# Designing a minibinder for a GNAT family acetyltransferase

The surface this binder covers is formed by two helical stretches and a loop, where charged side chains mingle with a few nonpolar ones. It belongs to a GNAT family N-acetyltransferase from Bacillales, and the binder is a miniprotein of 82 residues.

Target sequence: MNFRKIDVKKDEETIVKFRKDSYLISFGSLERFGDEYAYVERIADRAMKFPEGIVLVEEHNKVIGQMELQIVKYEGKDIGYVHLYYLIPEYRGKGYGKDLMAYSERFFRKNGMTEYHLRVSPANQGAMHFYLKAGMEKLQEEKHDYVVWRMRKFLDCNTTGN

Starting binder: NDDDDERAATSFAFYVASLSYKRFRRIVNGEVNESNPDSKFTDDNKRALGASLLRFSRSDDPDIRDQARAQLADFLRLLAAQ

Modelled complex:
């Protein structure tokens, strides 16, 4: 499994396709996706700031997934944040999600984070189960236009011993 | 080298401007839901896009220059129709 930095000019079609599918999985529709070009602009900006956090996932020279990772402020503290973990359908439910989390945790530790968060719809039972089994905890429920859970996982700090 | 880096940076900056232009076109053509935050293209966004397309319309790169001139002409036409 290889993680390649997204080149938005080259990868535009792929990242739009994957993000749309992620909305279908999470919300059952594309109503909340917005505009394709606005999305690509946001990814271009994040890729400039966090190139190793804005990646395509490759296996045997096939693009099989995508991650969007960021460092953000939450309640006055810098934390890791996962905007997207995505795998194409053939790679779901087969343990590959652990490899995505392992990469993201290496990225967050490298950037000095001691925890990271993500949001998941409680309607997405498969993802919810995966995160709970992977050691994430529900931090809070957030209510806007729809209900999501904010999940948190604490990270060990790197030491001189590795 | 410095010339290749500058050429790459210019090409990427024009690509980003082109994304903004395409979004503006979709909004004006009614292809984006008005209730969606992405449906907003502010006056500041319009001014920044116009300035960028004008700058690229004067590019030394003929492919960028020709594309930017076409985009600028269409952008101004769409603004006038609003």
């Amino acid at each position: 499994m290889n993680f390649r930095k997204i080149d938005v000019k080259k990868d535009e079609e792929t990242i739009v396709k994957f993000r749309k599918d992620s909305y279908l999985i999470s919300f059952g529709s594309l109503e909340r996706f917005g505009d394709e070009y606005a999305y690509v602009e946001r990814i271009a900006d994040r890729a400039m700031k966090f190139p190793e956090g804005i990646v395509l996932v490759e296996e045997h020279n096939k693009v099989i997934g995508q991650m969007e990772l960021q460092i953000v402020k939450y309640e006055g503290k810098d934390i890791g944040y996962v905007h997207l973990y995505y795998l194409i359908p053939e790679y779901r439910g087969k343990g590959y999600g652990k490899d995505l989390m392992a990469y993201s945790e290496r990225f967050f530790r490298k950037n000095g984070m001691t925890e990271y968060h993500l949001r998941v719809s409680p309607a997405n039972q498969g993802a919810m189960h995966f995160y709970l089994k992977a050691g994430m905890e529900k931090l809070q429920e957030e209510k806007h236009d729809y209900v999501v859970w904010r999940m948190r996982k604490f990270l060990d700090c790197n030491t001189t011993g590795n | 080298n410095d010339d290749d880096d500058e050429r790459a940076a210019t090409s990427f900056a024009f690509y980003v401007a082109s994304l903004s232009y395409k979004r503006f076109r979709r909004i004006v053509n009614g292809e984006v839901n008005e209730s969606n935050p992405d449906s907003k293209f502010t006056d500041d966004n319009k001014r920044a896009l116009g300035a960028s397309l004008l700058r690229f319309s004067r590019s030394d790169d003929p492919d960028i220059r020709d594309q930017a001139r076409a985009q600028l002409a269409d952008f101004l036409r769409l603004l006038a129709a609003q």

Every structure and binding outcome here is a computational prediction, not a measurement. Each mutant carries replacements in the binder and is compared with the working design, the best one so far.

## 1. Ser35 to Asp

Would one expect Ser35 to Asp to weaken binding? No, comparable binding is predicted. Neither side chain keeps steady contact with the target from this binder loop, so the added charge has no evident partner. Ser35 stays.

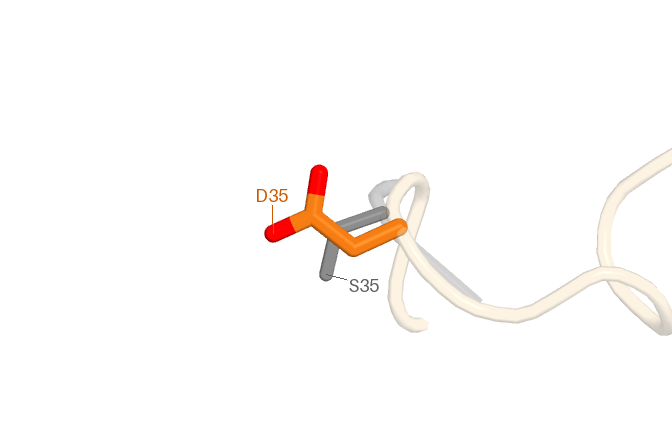
Ser35 to Asp, with the old side chain gray and the new one orange; target residues, blue in these close-ups, are too distant to be drawn. Here and below, any dashes link polar atoms that lie close in one sampled model; the text counts only contacts that most of the models share.

## 2. Lys22 to Ile

What is the binding outcome of Lys22 to Ile? A large predicted reduction. Lys22, in the binder's first helix, rests against target Tyr37, and the mutant has no reliable placement on the target. Lysine's flexible chain can lie along an aromatic ring, which shorter, branched isoleucine may struggle to do. Lys22 stays.

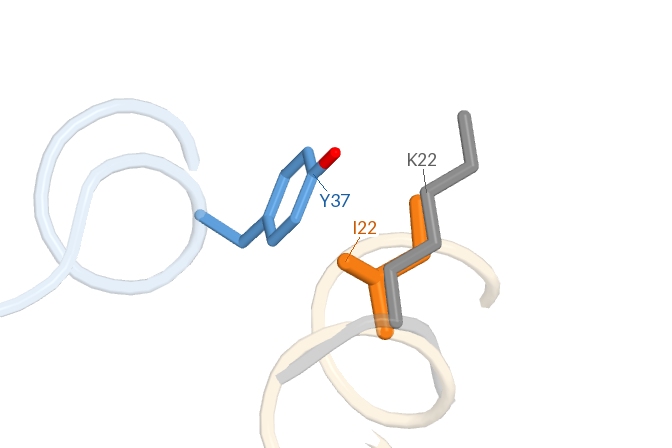
Lys22 to Ile beside target Tyr37, with the mutant laid onto the earlier design's pose.

## 3. Asn36 to Gln and Asp38 to Ser

Imagine Asn36 to Gln together with Asp38 to Ser. How does affinity compare? It is predicted to be far lower, with no dependable pose. In the binder's loop, Asn36 touches target Gly34. Binder Asp38 nestles against the target's Gly34, Asp35 and Ala38, hydrogen-bonds to that Asp35's backbone and forms a salt bridge with target Arg42. Serine cannot supply the charge, though either replacement could be responsible. Neither is kept.

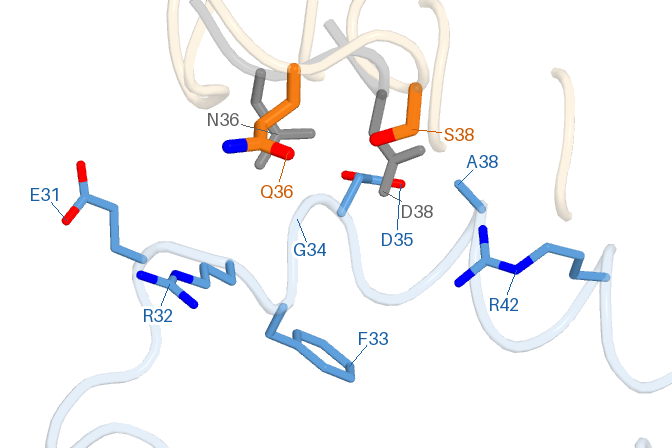
Asn36 to Gln and Asp38 to Ser near target residues Glu31 through Asp35, Ala38 and Arg42.

## 4. Ser20 to Arg and Ser39 to Asp

Should Ser20 to Arg with Ser39 to Asp bind less well? Yes, weaker binding is predicted. Ser20, in the first helix, hydrogen-bonds to target Glu41, while Ser39, in the binder's loop, has no lasting target contact. Arginine could in principle pair with glutamate, but the mutant's position is too uncertain to show this or to tell the replacements apart. Both serines stay.

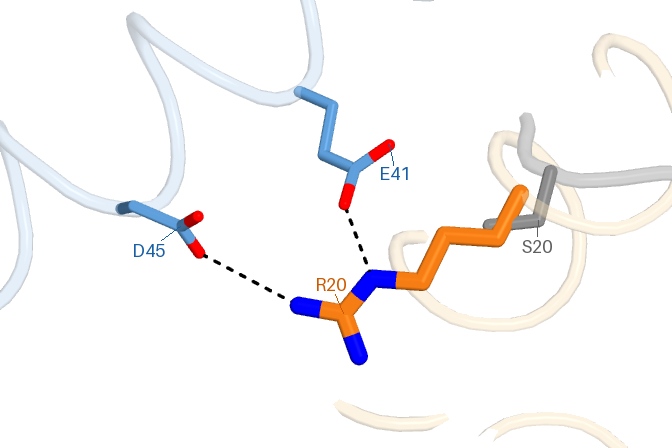
Ser20 to Arg near target Glu41 and Asp45.

## 5. Arg26 to Phe and Asp38 to Ala

What follows from Arg26 to Phe with Asp38 to Ala? Predicted binding falls sharply, and no clear pose emerges. Arg26, in the first helix, forms a salt bridge with target Asp35 and leans on target Tyr37. Phenylalanine cannot make that bridge, nor can alanine make binder Asp38's bridge to target Arg42. Losing both charges plausibly explains the fall, though their shares are unknown. The mutant is dropped.

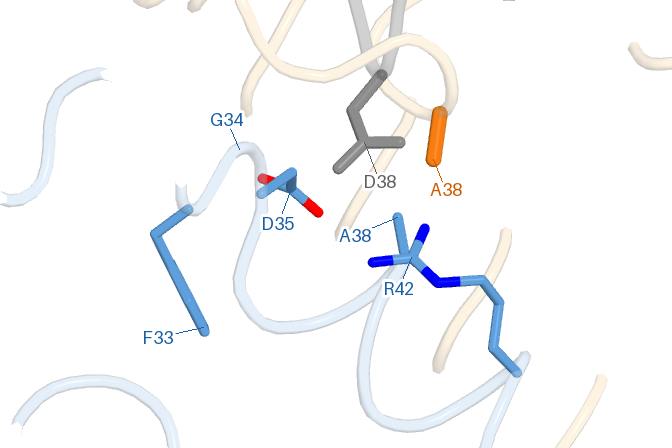
Asp38 to Ala near target Gly34, Asp35, Ala38 and Arg42, with the mutant laid onto the earlier design's pose.

## 6. Leu19 to Arg

Picture a binder differing only by Leu19 to Arg. Where does its affinity stand? Far lower, by prediction. Leu19 extends from the first helix onto target Val40 and Glu41, and the mutant cannot be placed with confidence. Despite the neighboring acid, this spot probably suits a compact nonpolar side chain better than a long charged one. Leu19 stays.

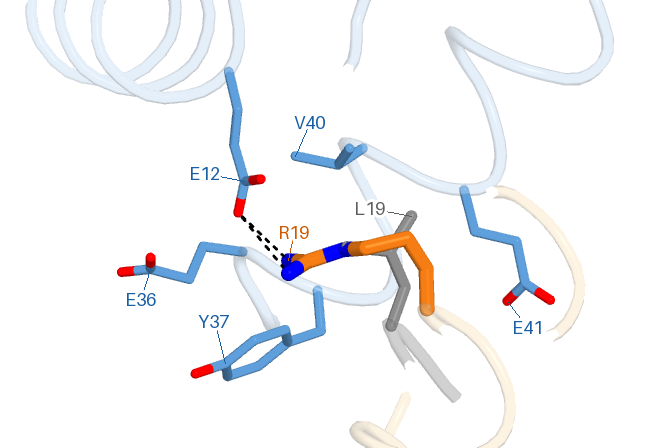
Leu19 to Arg among target Glu12, Glu36, Tyr37, Val40 and Glu41.

## 7. Ser11 to Tyr and Asp38 to Glu

Would one anticipate weaker binding from Ser11 to Tyr with Asp38 to Glu? Yes, much weaker binding is predicted, without a settled pose. Ser11, in the first helix, hydrogen-bonds to target Lys9, and tyrosine is far bulkier. Glutamate keeps the charge of binder Asp38, but its extra length may misalign the bonds to the target's Asp35 backbone and Arg42. Either could do the damage, and neither is kept.

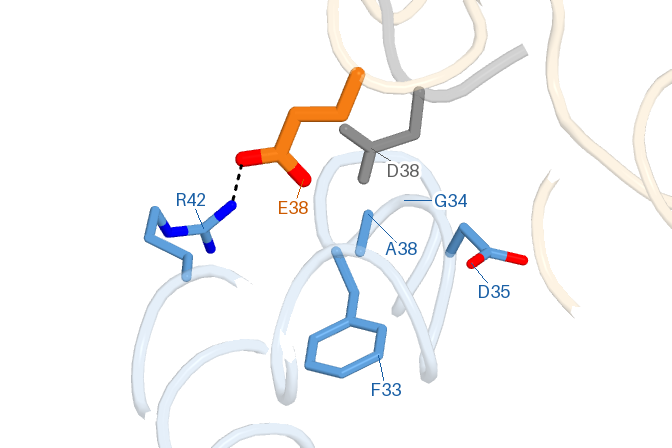
Asp38 to Glu near target Phe33, Gly34, Asp35, Ala38 and Arg42.

## 8. Arg23 to Leu

What does Arg23 to Leu do to binding? The prediction is a reduction. Arg23, in the first helix, lies against target Asp35 and Ala38, whereas the mutant's docking is uncertain. Although no salt bridge is modelled here, arginine's reach and positive charge may suit the acidic surroundings, and leucine offers neither. Arg23 stays.

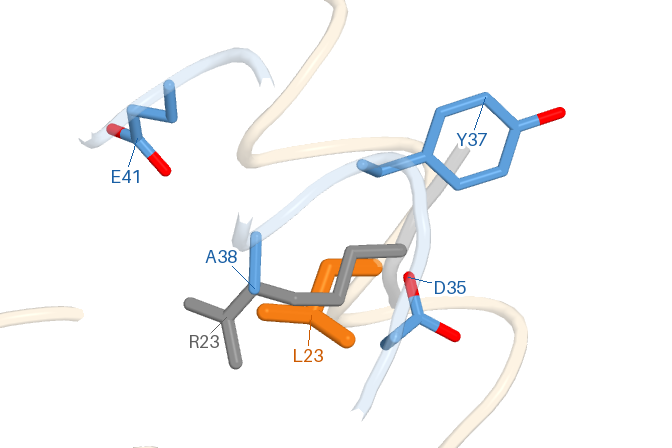
Arg23 to Leu near target Asp35, Tyr37, Ala38 and Glu41.

## 9. Arg23 to Pro

Suppose the only difference is Arg23 to Pro. How does affinity compare? It is expected to be far lower, and no trustworthy pose is found. Proline gives up the long side chain that meets target Asp35 and Ala38. It also lacks a backbone amide hydrogen, so it may distort the helix carrying most of the binder's contacts. It is rejected.

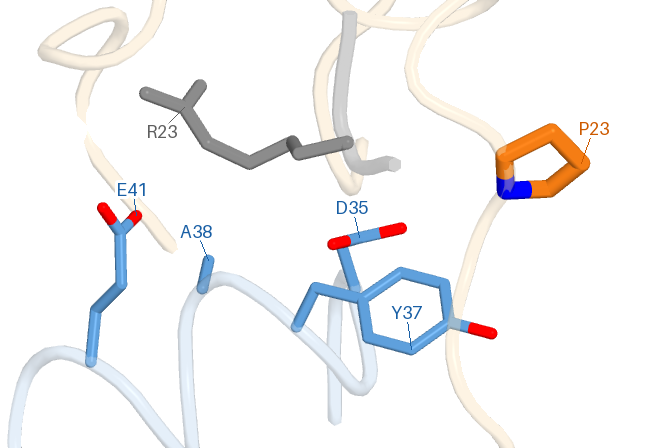
Arg23 to Pro near target Asp35, Tyr37, Ala38 and Glu41, with the mutant laid onto the earlier design's pose.

## 10. Leu19 to Phe and Arg23 to Tyr

Should Leu19 to Phe with Arg23 to Tyr weaken binding? Yes, the predicted loss is large, and the pose is unresolved. Rigid rings on neighboring helical turns may crowd the space where leucine meets target Val40 and Glu41 and arginine meets target Asp35 and Ala38. A positive charge also disappears. These effects cannot be separated, and the working design is unchanged.

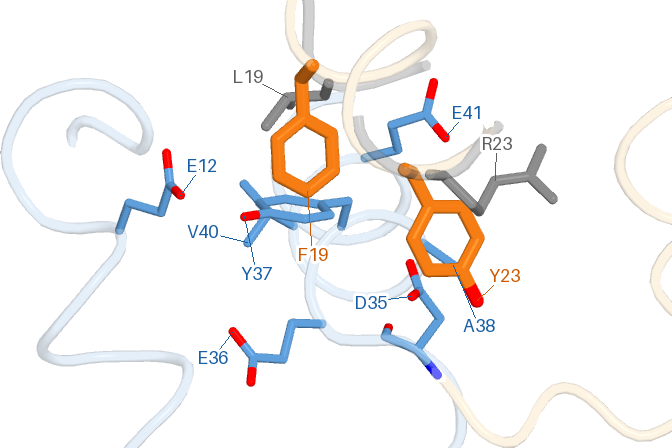
Leu19 to Phe and Arg23 to Tyr near target Asp35, Tyr37, Ala38, Val40 and Glu41, with the mutant laid onto the earlier design's pose.

## 11. Val28 to Ala

What is the binding outcome of Val28 to Ala? A predicted improvement. Neither residue holds a steady target contact from this position in the first helix, so contacts do not explain the gain. Alanine favors helices more than valine does and might steady the binder's shape. Ala28 joins the working design.

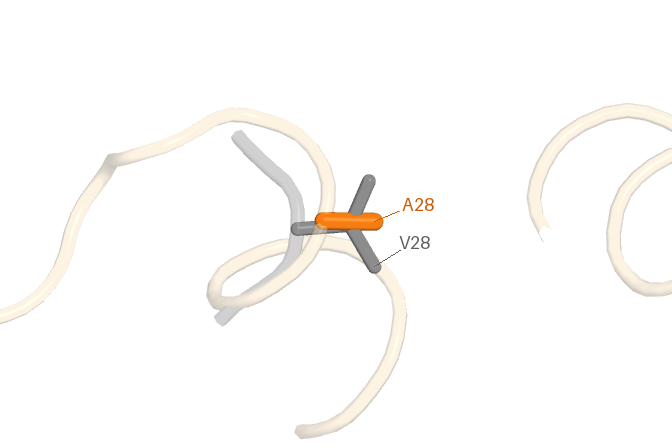
Val28 to Ala, with no target residue close enough to be drawn.

## 12. Tyr15 to Phe

Imagine the working design with Tyr15 to Phe. How does its affinity compare? It is predicted to be roughly unchanged. Tyr15, in the first helix, sits against target Val8 and Lys9 and hydrogen-bonds to the target's Val8 backbone and Glu12. Phenylalanine loses those bonds but touches all three residues, suggesting that the ring does much of the work. Binder Asn36 also loses contact with target Gly34. Tyr15 stays.

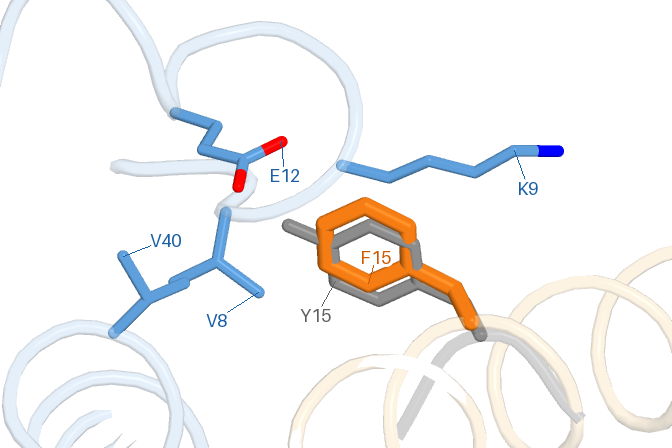
Tyr15 to Phe among target Val8, Lys9, Glu12 and Val40.

## 13. Tyr15 to Phe and Ser35 to Asp

Would one expect Tyr15 to Phe with Ser35 to Asp to bind less well? Yes, weaker binding is predicted. Phe15 again touches target Val8, Lys9 and Glu12 without hydrogen bonds, and binder Asn36 again leaves target Gly34. The binder's new Asp35 finds no steady partner. The contacts do not explain why replacements tolerated separately cost something together. The pair is dropped.

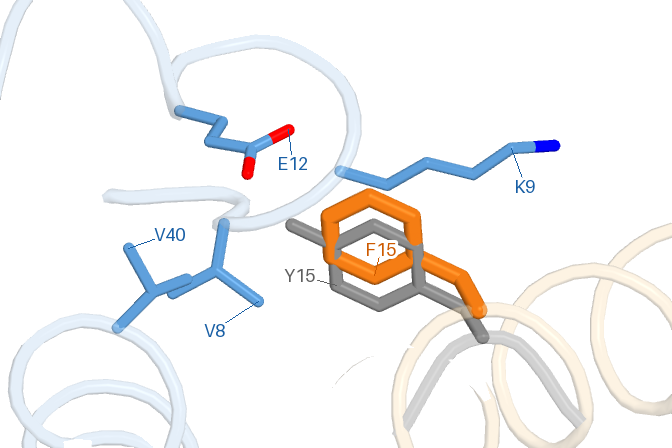
Tyr15 to Phe, in the double mutant, near target Val8, Lys9, Glu12 and Val40.

## 14. Arg23 to Leu

What does Arg23 to Leu do now that the binder carries Ala28? It brings a large predicted reduction. Arginine still lies against target Asp35 and Ala38, and leucine again leaves the pose in doubt. The repeated loss supports the inference that length, charge or both matter here. Arg23 stays.

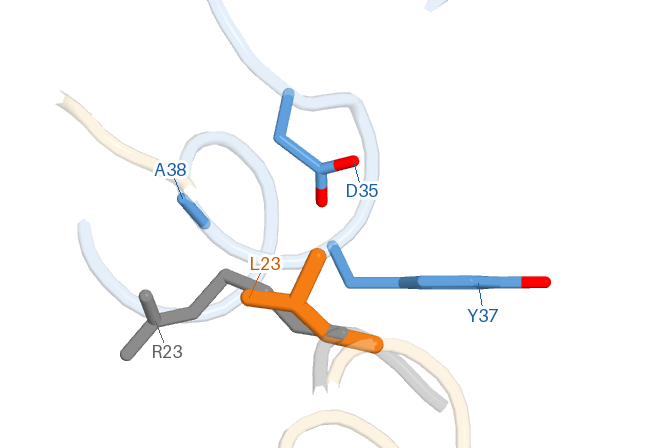
Arg23 to Leu near target Asp35, Tyr37 and Ala38.

## 15. Ser20 to Arg and Arg26 to Lys

Consider Ser20 to Arg with Arg26 to Lys. How does affinity compare? It is predicted to be higher. Where serine made a hydrogen bond, Arg20 lies along target Glu41 and forms a salt bridge with it. Arg26 in the working design bridges target Asp35 and Glu36; Lys26 gives up Glu36 but keeps the Asp35 bridge and the contact with target Tyr37.

The new charge pair is a plausible source of the gain, but neither replacement is tested alone. The earlier loss with Arg20 may reflect its companion, Ser39 to Asp, or the different background. Arg20 and Lys26 both enter the working design.

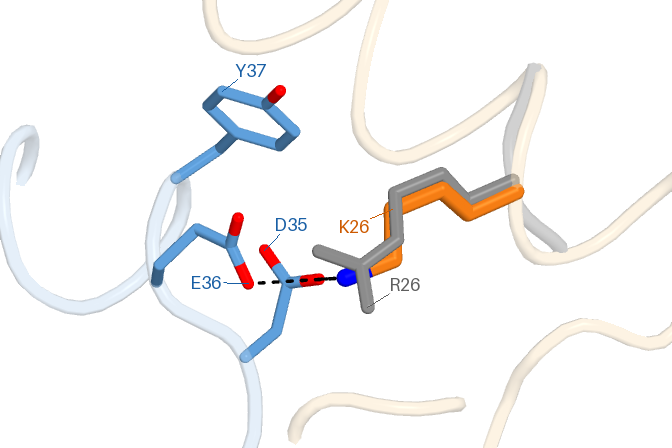
Arg26 to Lys near target Asp35, Glu36 and Tyr37.

## 16. Ser35 to Asp and Asp66 to Ala

Should Ser35 to Asp with Asp66 to Ala weaken binding? No, comparable binding is expected. Position 35 in the binder's loop and position 66 in its third helix make no steady target contact before or after, consistent with the lack of a shift. Neither replacement is kept.

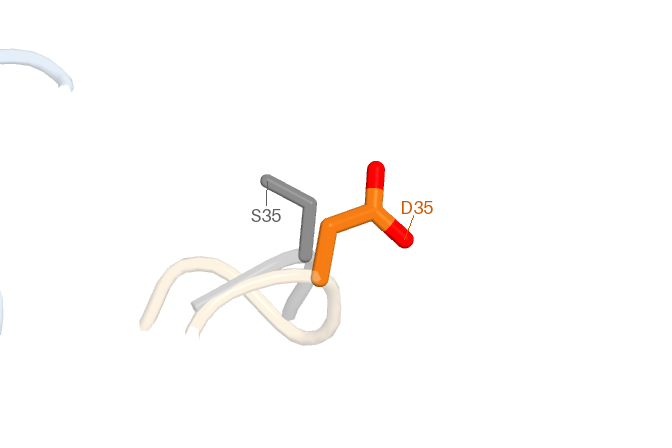
Ser35 to Asp, with no target residue near enough to appear.

## 17. Arg20 to Ala and Ser35 to Asp

What follows from Arg20 to Ala with Ser35 to Asp? A predicted reduction. Ala20 has only a backbone hydrogen bond to target Glu41, in place of arginine's salt bridge and side-chain contact. Binder Val16 also loses touch with that glutamate. The weakened grip is a likely cause, though the binder's Asp35, still without steady target contact, may contribute. The mutant is dropped.

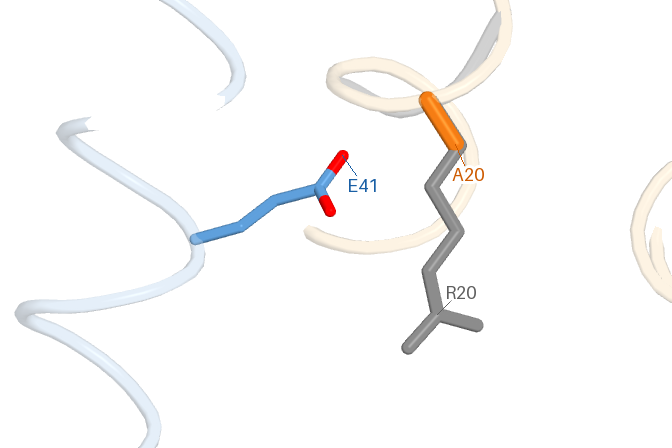
Arg20 to Ala beside target Glu41.

## What this target wants from a binder

The best design is the mutant from section 15, combining Ser20 to Arg, Arg26 to Lys and Val28 to Ala. It is predicted to bind far better than the starting binder, with a confidently modelled interface.

Final binder: NDDDDERAATSFAFYVASLRYKRFRKIANGEVNESNPDSKFTDDNKRALGASLLRFSRSDDPDIRDQARAQLADFLRLLAAQ

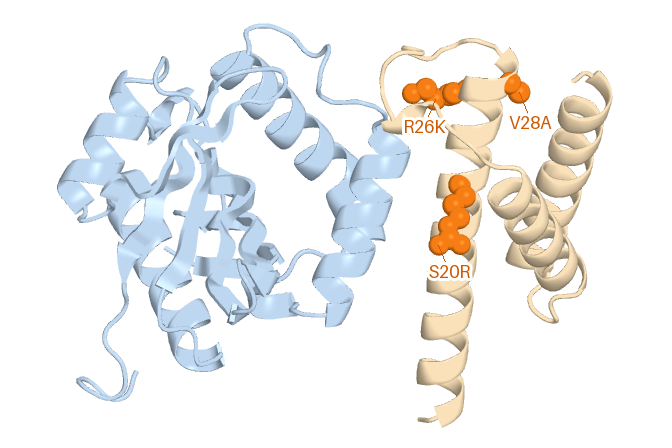
The final complex, with the target pale blue, the binder pale orange and side chains that differ from the start as orange spheres.

The predictions favor a first helix that combines close packing with positive charge. Near its start, binder Ser11 hydrogen-bonds to target Lys9, and binder Phe12 covers target Val8. An aromatic ring suits position 15, with tyrosine the safer choice. Binder Val16 meets target Glu41, and Leu19 fits against the target's Tyr37, Val40 and Glu41.

Farther along, long basic side chains are favored: Arg20 for target Glu41, Lys22 for target Tyr37, Arg23 for target Asp35 and Ala38, and lysine or arginine at 26 for target Asp35 and Tyr37. Alanine is preferred to valine at 28, despite making no steady target contact. In the binder's loop, Asn36 touches target Gly34 and Asp38 pairs with target Arg42. Every mutant that replaces Asp38 is predicted to bind far worse, although each carries a second replacement.

The predictions argue against arginine at 19, isoleucine at 22, leucine or proline at 23, and aromatic rings at 19 and 23 together. They also caution against assuming that replacements harmless on their own will stay harmless in combination.